The target is a pentapeptide repeat protein from Chroococcidiopsis cubana.

Target sequence: MDLKNFYFHTANLSNADFRGTNLSNANLFGANLVNTNLSNANLSNSLLCFVKWGNTNLNGAIVKGARFDDDYWLSETQRRDLIERGAIFIVHDESKSYHTAEDCQ

Starting nanobody, numbered sequentially along the chain: EVQLVESGGGLVQPGGSLRLSCAASGYPFSTNQMGWYRQAPGKGREFVAAIGPGGSTVYADSVKGRFTISRDNSKNTVYLQMNSLRAEDTAVYYCAAVDPRLGRYAYWGQGTQVTVSS

Co-folded model of the target and the binder:
């Protein structure tokens, strides 16, 4: 399935099956990905800040250049693994009460 | 000026079907992503379905297998076929269009009411 460049900003995509899906450059800012299967998905250069990650399968996912935040949802072990696979973790400005996709870049 | 006009809403019994339409004008329809969102009374607006210019579709889990999004570029129209309707599908349904210059959904219709009553 080809979802390259898709806008999912804040969408509830919980329980979705995205195995092997091309999500390169997709905007997933603020999306709910709880129980979502992203195994072997292409997430390269996607925007993944403020995402809900509970029970999300990222095994074998391509995350080079994908932008994550330092969030509540991911364990330190998961974060280190994603960084080793080329993900970029960003730090948010704590003085802001509202964040946009621009804050994820 | 971009205008999105939804139609096809109405009152239907559980298990029934409706087909929503959204006609776009003043918008580069054939090259852009279109979507459907809905809002139940007292709730926030939630994602229902999206369709890309290449025809790829994505559905919220709650509607997958029951709803079908499609598009007709010759009519600048996106459709939502809703089958096996349930009470929880009761909402105002909004058509949404991405503004490619802004990189986000920027255009919304006035909405069409769908009511599923037992």
């Amino acid at each position: 399935m080809d979802l390259k460049n898709f806008y999912f900003h804040t969408a509830n995509l919980s329980n979705a099956d995205f195995r092997g899906t091309n999500l390169s450059n997709a905007n997933l800012f603020g999306a709910n990905l709880v129980n979502t299967n992203l195994s072997n998905a292409n997430l390269s250069n996607s925007l993944l800040c403020f995402v809900k990650w509970g029970n999300t399968n990222l095994n074998g996912a391509i995350v080079k250049g994908a932008r994550f935040d330092d969030d509540y949802w991911l364990s330190e072990t998961q974060r280190r693994d994603l960084i080793e696979r080329g993900a970029i973790f960003i730090v948010h400005d704590e003085s802001k009460s509202y964040h946009t996709a621009e804050d994820c870049q | 000026e971009v205008q999105l006009v939804e139609s096809g809403g109405g009152l239907v019994q559980p298990g029934g079907s409706l087909r929503l339409s959204c006609a776009a004008s003043g918008y580069p329809f054939s090259t852009n992503q279109m979507g459907w969102y809905r809002q139940a009374p007292g709730k926030g607006r939630e994602f229902v379905a999206a369709i890309g210019p290449g025809g790829s579709t994505v559905y919220a889990d709650s509607v997958k297998g029951r709803f079908t999004i499609s598009r007709d570029n010759s009519k600048n129209t996106v459709y939502l076929q809703m089958n096996s309707l349930r009470a929880e599908d009761t909402a105002v349904y909004y058509c949404a269009a991405v503004d490619p210059r802004l990189g986000r959904y920027a255009y919304w219709g006035q909405g069409t009411q769908v009511t599923v009553s037992s």

All structures here, and all judgments of whether a change strengthens, weakens or preserves binding, come from computation rather than measurement.

The first trial is R104Y, in the binder's CDR3, where Arg104 only grazes the target's Tyr7. For binding to the target, R104Y is predicted to be detrimental, so the starting design remains the current lead. The variant cannot be placed reliably on the target, and the loss of so faint a contact does not explain why.

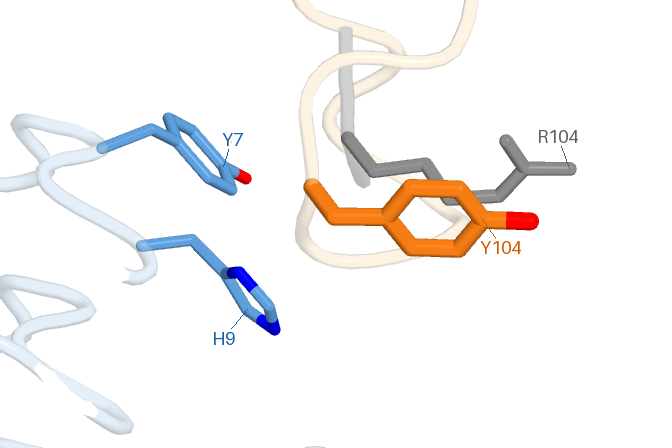
R104Y beside target Tyr7 and His9, with the old side chain in gray, the new one in orange and target residues in blue. The close-ups each come from a single predicted structure, whose polar contacts are dashed; the text follows the consensus of the predictions, so the two can differ.

The next trial is Q33N+V58I+G103R. In CDR1, Gln33 rests against target Phe6 and hydrogen-bonds to the backbone of Tyr7. In CDR2, Val58 sits among target Leu3, Phe6, Phe8 and Phe18, while Gly103 in CDR3 brushes target Tyr7 and Asn27. Against the current lead, the combination is predicted to be far worse and is dropped. No dependable binding geometry emerges, and this trial alone cannot apportion the blame.

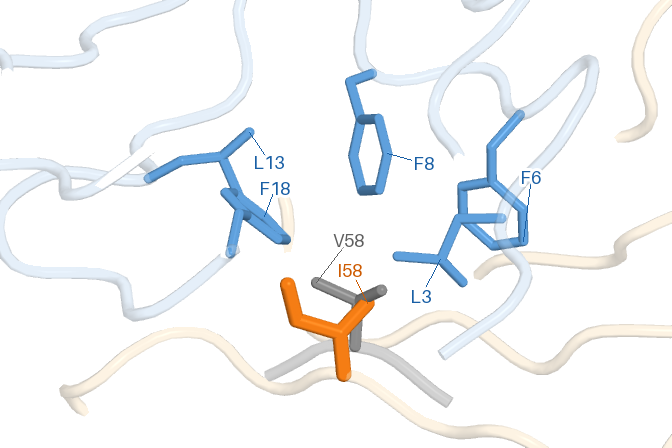
V58I with target Leu3, Phe6, Phe8, Leu13 and Phe18.

Now Q33N is tried alone, altering the residue that meets target Phe6 and the Tyr7 backbone. Carrying Q33N, the nanobody is predicted to be a much weaker binder than the current lead, which stands. Its placement is again uncertain. Asparagine keeps the amide but is one methylene shorter, so it plausibly cannot reach the same backbone partner.

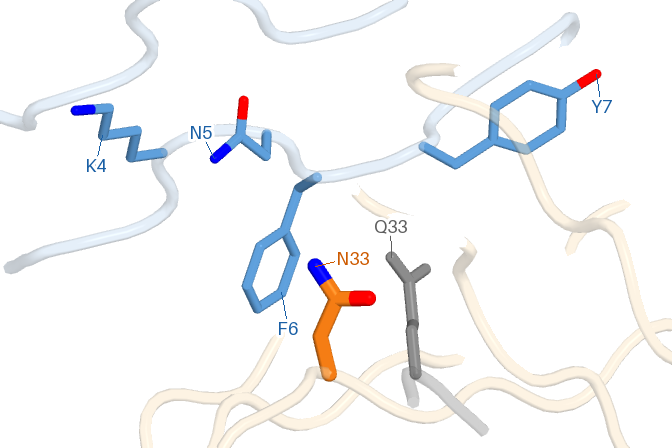
Q33N with target Lys4, Asn5, Phe6 and Tyr7.

V98P changes a CDR3 valine that lies against target Tyr7. The mutation is predicted to be beneficial for binding, and the variant becomes the current lead. Pro98 touches the same tyrosine, so no new partner accounts for the gain. Proline sits well against aromatic rings and restricts the backbone, which may help hold the loop in a useful shape.

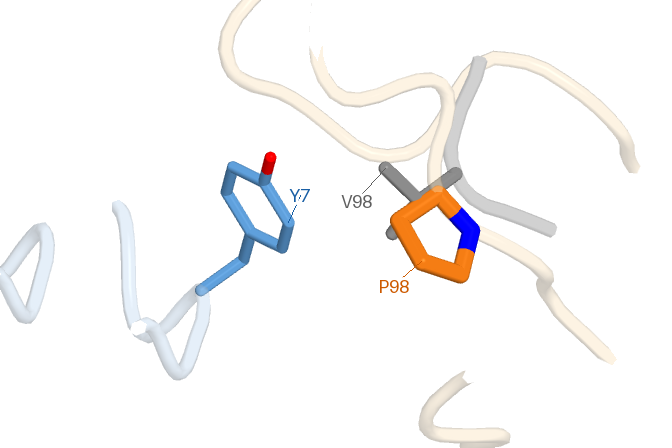
V98P beside target Tyr7.

V58I is next, on its own. In the current lead, Val58 nestles against target Leu3, Phe8 and Phe18. The comparison puts the variant far lower in predicted binding, and valine stays. The model finds no convincing way to dock it. Isoleucine is also hydrophobic and beta-branched, so the likely trouble is its extra carbon in a site that valine already fills.

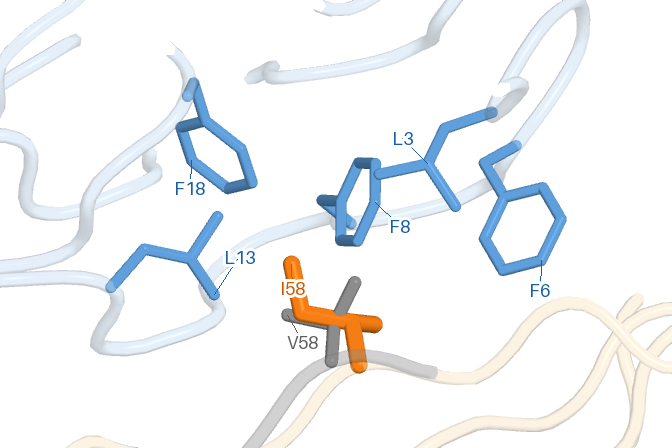
V58I among target Leu3, Phe6, Phe8, Leu13 and Phe18.

T57V replaces the neighboring CDR2 threonine, which makes only glancing contact with target Met1. With T57V, the nanobody is expected to bind about as well as the current lead, and the mutation is not kept. Val57 is just as peripheral, which probably explains why exchanging a hydroxyl for a methyl matters little. Framework Asp61 loses contact with target Asn15 at no evident cost.

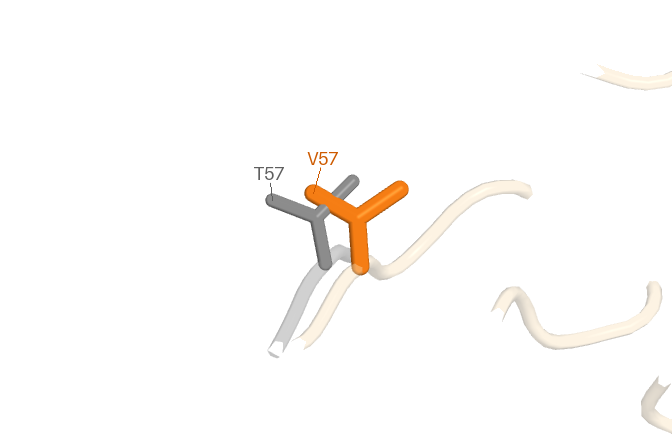
T57V, with no target residue close enough to be drawn.

G103L puts a side chain on a CDR3 glycine whose backbone, in the current lead, hydrogen-bonds to target Asn27. For binding, G103L is computed to be beneficial, and it joins V98P in the current lead. Leu103 makes a backbone hydrogen bond to target Tyr7 and leans against target Ala101 and Glu102, near the C-terminus. The leucine probably covers surface that glycine leaves open, while making the loop less flexible.

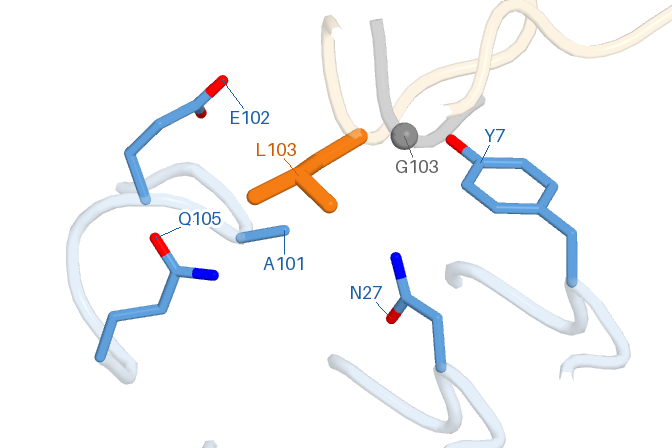
G103L with target Tyr7, Asn27, Ala101, Glu102 and Gln105.

R104Y is now tried beside Leu103, with Arg104 still only skimming target Tyr7. Relative to the current lead, the prediction is worse, so arginine is retained. Tyr104 contacts target Leu47 and Ala101 and hydrogen-bonds to the Ala101 backbone, but binder Asp61 loses its hydrogen bond and packing with target Asn15. The ring may gain its contacts at the expense of fit elsewhere; new contacts need not add up to a better interface.

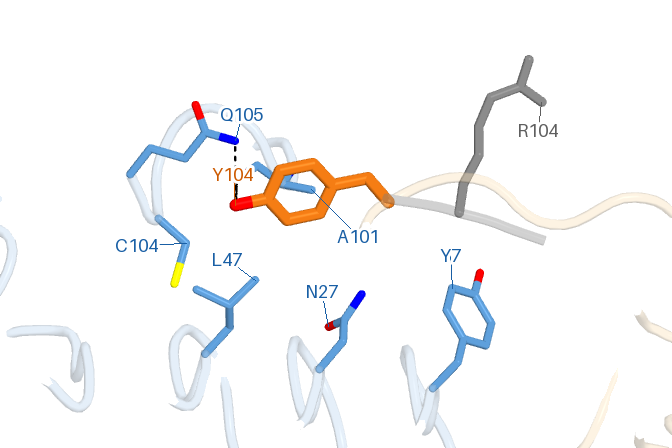
R104Y with target Tyr7, Asn27, Leu47, Ala101, Cys104 and Gln105.

A50W alters a CDR2 alanine that lightly touches target Phe6. Carrying A50W, the nanobody is modelled as a far weaker binder than the current lead, and the variant is discarded. It has no well-defined position on the target. A light contact does not imply spare room, and the indole probably intrudes where Phe6 needs to sit.

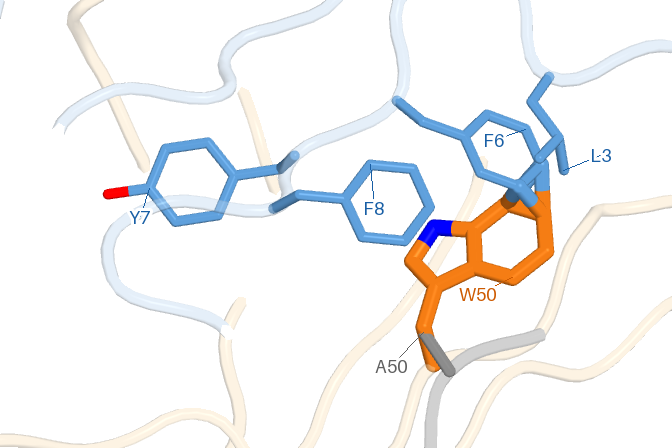
A50W with target Leu3, Phe6, Tyr7 and Phe8.

Q33N is tested in the current lead, where Gln33 lies against target Phe6 and Tyr7 and hydrogen-bonds to the Tyr7 backbone. The mutation is predicted to be strongly detrimental, and glutamine stays. Asn33 still touches Phe6 but bonds to the backbone of target Asn5 instead, giving up Tyr7. Binder Ala50 gains contact with Phe6, and Asp61 lets go of target Asn15. This supports the inference that glutamine's length is needed to reach Tyr7.

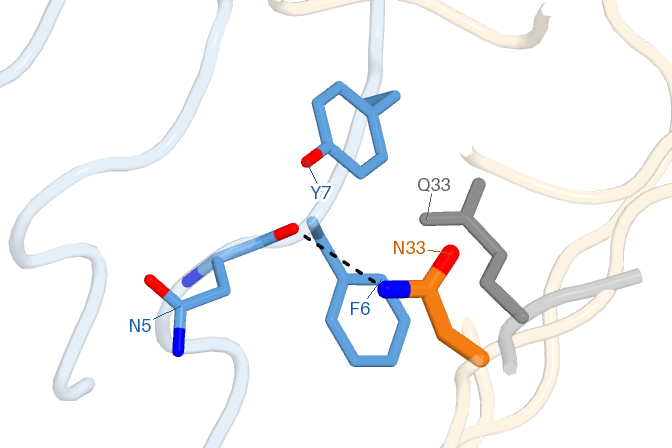
Q33N beside target Asn5, Phe6 and Tyr7.

Y105K changes a CDR3 tyrosine that lies against target Tyr7 and hydrogen-bonds with it, through contacts involving both backbones. Set against the current lead, Y105K is predicted to be far worse and is not adopted. Lys105 hardly reaches Tyr7. Elsewhere, binder Gln33 bonds to the target's Asn5 backbone, Ala50 meets target Phe6, Arg104 meets target Leu47, and Asp61 leaves target Asn15. A flexible, charged chain apparently cannot replace the ring, and the interface seems to shift without it.

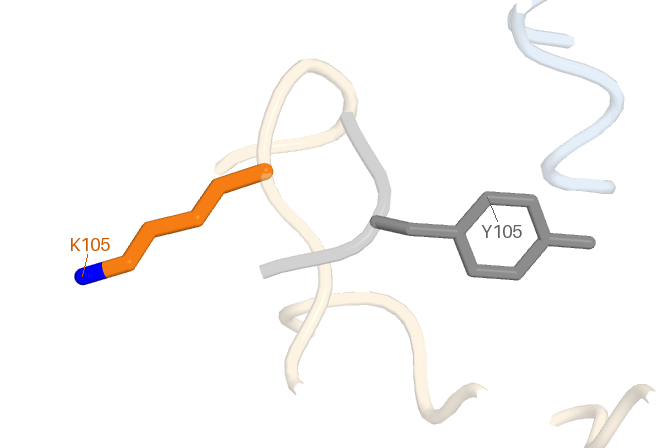
Y105K, with the old binder laid onto the new pose and no target residue close enough to be drawn.

V58I is tried with Leu103 now present and Val58 still against target Leu3, Phe8 and Phe18. The variant is expected to bind much more weakly than the current lead, which is unchanged. Once more it cannot be docked with any certainty. The altered CDR3 evidently does not make up for what looks like a tight size limit at position 58.

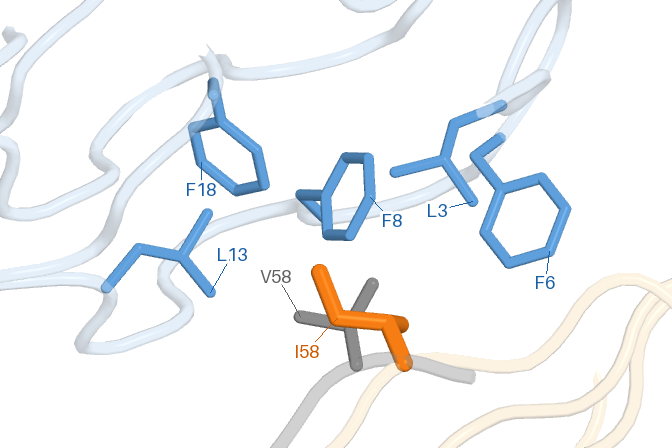
V58I near target Leu3, Phe6, Phe8, Leu13 and Phe18.

G52R replaces a CDR2 glycine at the edge of contact with target Phe6. For binding, G52R is predicted to be severely detrimental, so glycine is kept. No reliable complex is obtained. Arginine may crowd Phe6 and bring charge to a nonpolar surface, or the loop may need glycine's backbone freedom.

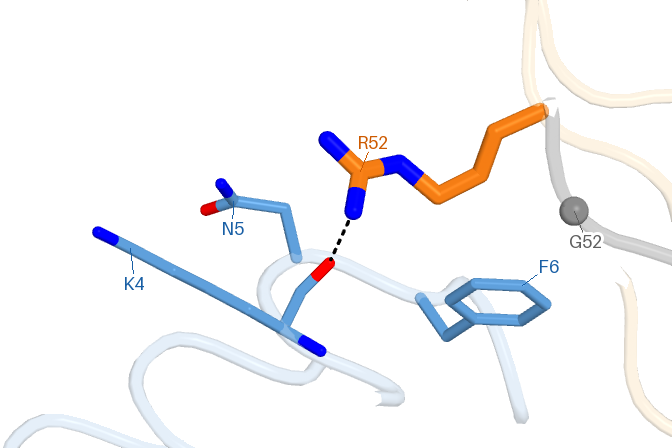
G52R with target Lys4, Asn5 and Phe6.

The next trial is N32R+P100T+R104Y. Binder Asn32 in CDR1 and Pro100 in CDR3 have no persistent target contact, and Arg104 grazes target Tyr7. Compared with the current lead, the combination is predicted to be better, and all three mutations are carried forward.

Binder Arg32 and Thr100 also lack steady contacts. Tyr104 now makes a backbone hydrogen bond to target Tyr7, lies against target His9 and His99, and hydrogen-bonds to His99. Binder Leu102 gains a backbone hydrogen bond to Tyr7, and Leu103 reaches target Phe29 and Tyr98, while Asp61 loses its packing with target Asn15. Since R104Y alone is unfavorable in both earlier settings, its effect seems to depend on its partners. Removing the proline may let CDR3 settle differently, but no single mutation can be credited.

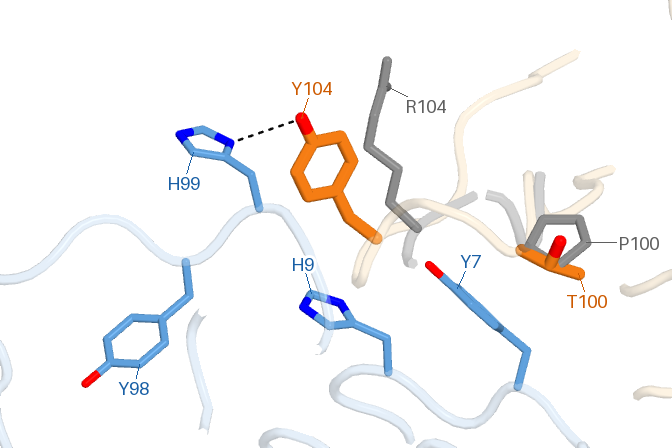
R104Y and P100T with target Tyr7, His9, Tyr98 and His99.

P98L+R101K+L103I changes three CDR3 residues. Pro98 rests on target Tyr7, and Arg101 brushes target His99 and Thr100. Leu103 contacts target Phe29 and the stretch from Tyr98 to Ala101, and its backbone hydrogen-bonds to Tyr7, Asn27 and the His99 backbone. Carrying these mutations, the nanobody is predicted to be a far weaker binder than the current lead, and none is kept. Its bound arrangement is unresolved. Losing proline's rigidity or moving the branch point at 103 could disturb the loop, though neither effect is isolated.

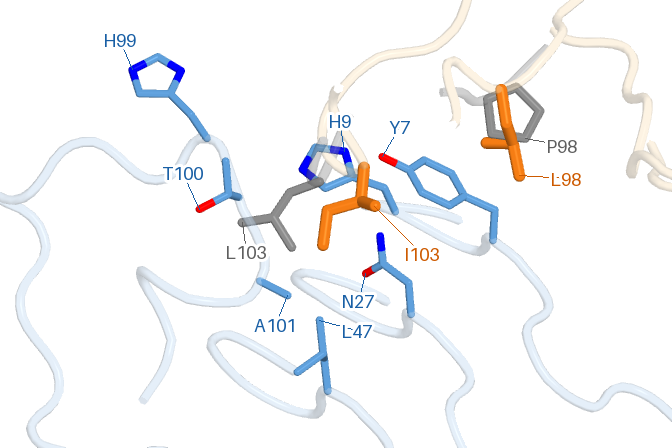
L103I and P98L, with the variant laid onto the earlier design's pose, beside target Tyr7, His9, Asn27, Leu47, His99, Thr100 and Ala101.

In I51L+V58F+Y105M, CDR2 Ile51 starts out only just touching target Phe6. Val58 sits against target Leu3, Phe8 and Phe18, and Tyr105 lies on target Tyr7 and hydrogen-bonds to its backbone. The combination is computed to be highly detrimental to binding, and the current lead stands.

Leu51 remains marginal, Phe58 additionally reaches target Met1 and Leu13, and Met105 touches Tyr7 without the hydrogen bond. Binder Ala50 gains target Phe6, but framework Phe47 loses target Leu13, and Leu103 loses its backbone bond to Tyr7. Crowding at 58 and the missing tyrosine would both fit earlier results, but their shares cannot be separated.

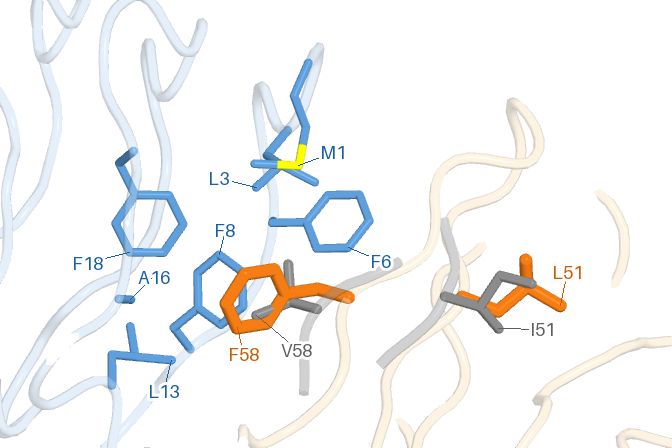
V58F and I51L with target Met1, Leu3, Phe6, Phe8, Leu13, Ala16 and Phe18.

The best design overall carries N32R+V98P+P100T+G103L+R104Y. It is predicted to bind far better than the starting nanobody, with a confidently modelled interface.

Final sequence: EVQLVESGGGLVQPGGSLRLSCAASGYPFSTRQMGWYRQAPGKGREFVAAIGPGGSTVYADSVKGRFTISRDNSKNTVYLQMNSLRAEDTAVYYCAAPDTRLLYYAYWGQGTQVTVSS

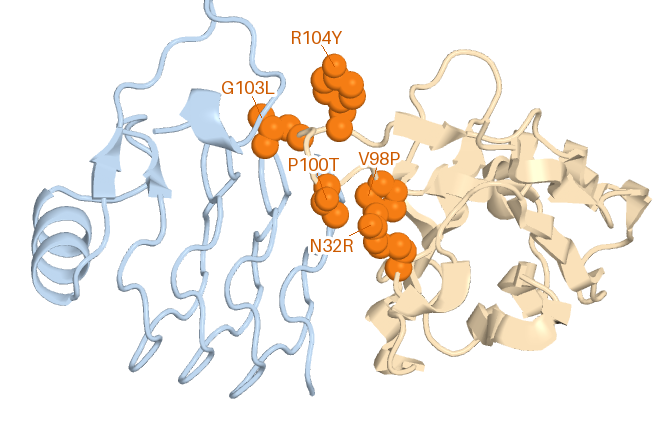
The whole final complex, with the target in pale blue, the binder in pale orange and side chains that differ from the start as orange spheres.

The predictions favor a binder organized around the target's N-terminal loop, especially Tyr7. Binder Gln33 supplies an amide long enough to reach that residue's backbone, Pro98 and Tyr105 supply rings to lie against it, and the backbone of residues 102 to 104 supplies hydrogen bonds. Leucine suits position 103, where it extends toward target Phe29 and the C-terminal segment. Tyrosine at 104, against target His9 and His99, is favored only in the design that also has Arg32 and Thr100.

The hydrophobic patch of target Leu3, Phe8 and Phe18 favors a compact valine at binder position 58. Nearby, binder Phe47 covers target Ala11 and Leu13, and Ser56 hydrogen-bonds to the target's Asp2 backbone, though neither is varied here. Position 57 accepts threonine or valine, and the Asp61 contact appears dispensable. The predictions argue against shortening Gln33, enlarging Val58, replacing Tyr105 with a flexible chain, or putting bulky residues at positions 50 and 52 beside target Phe6.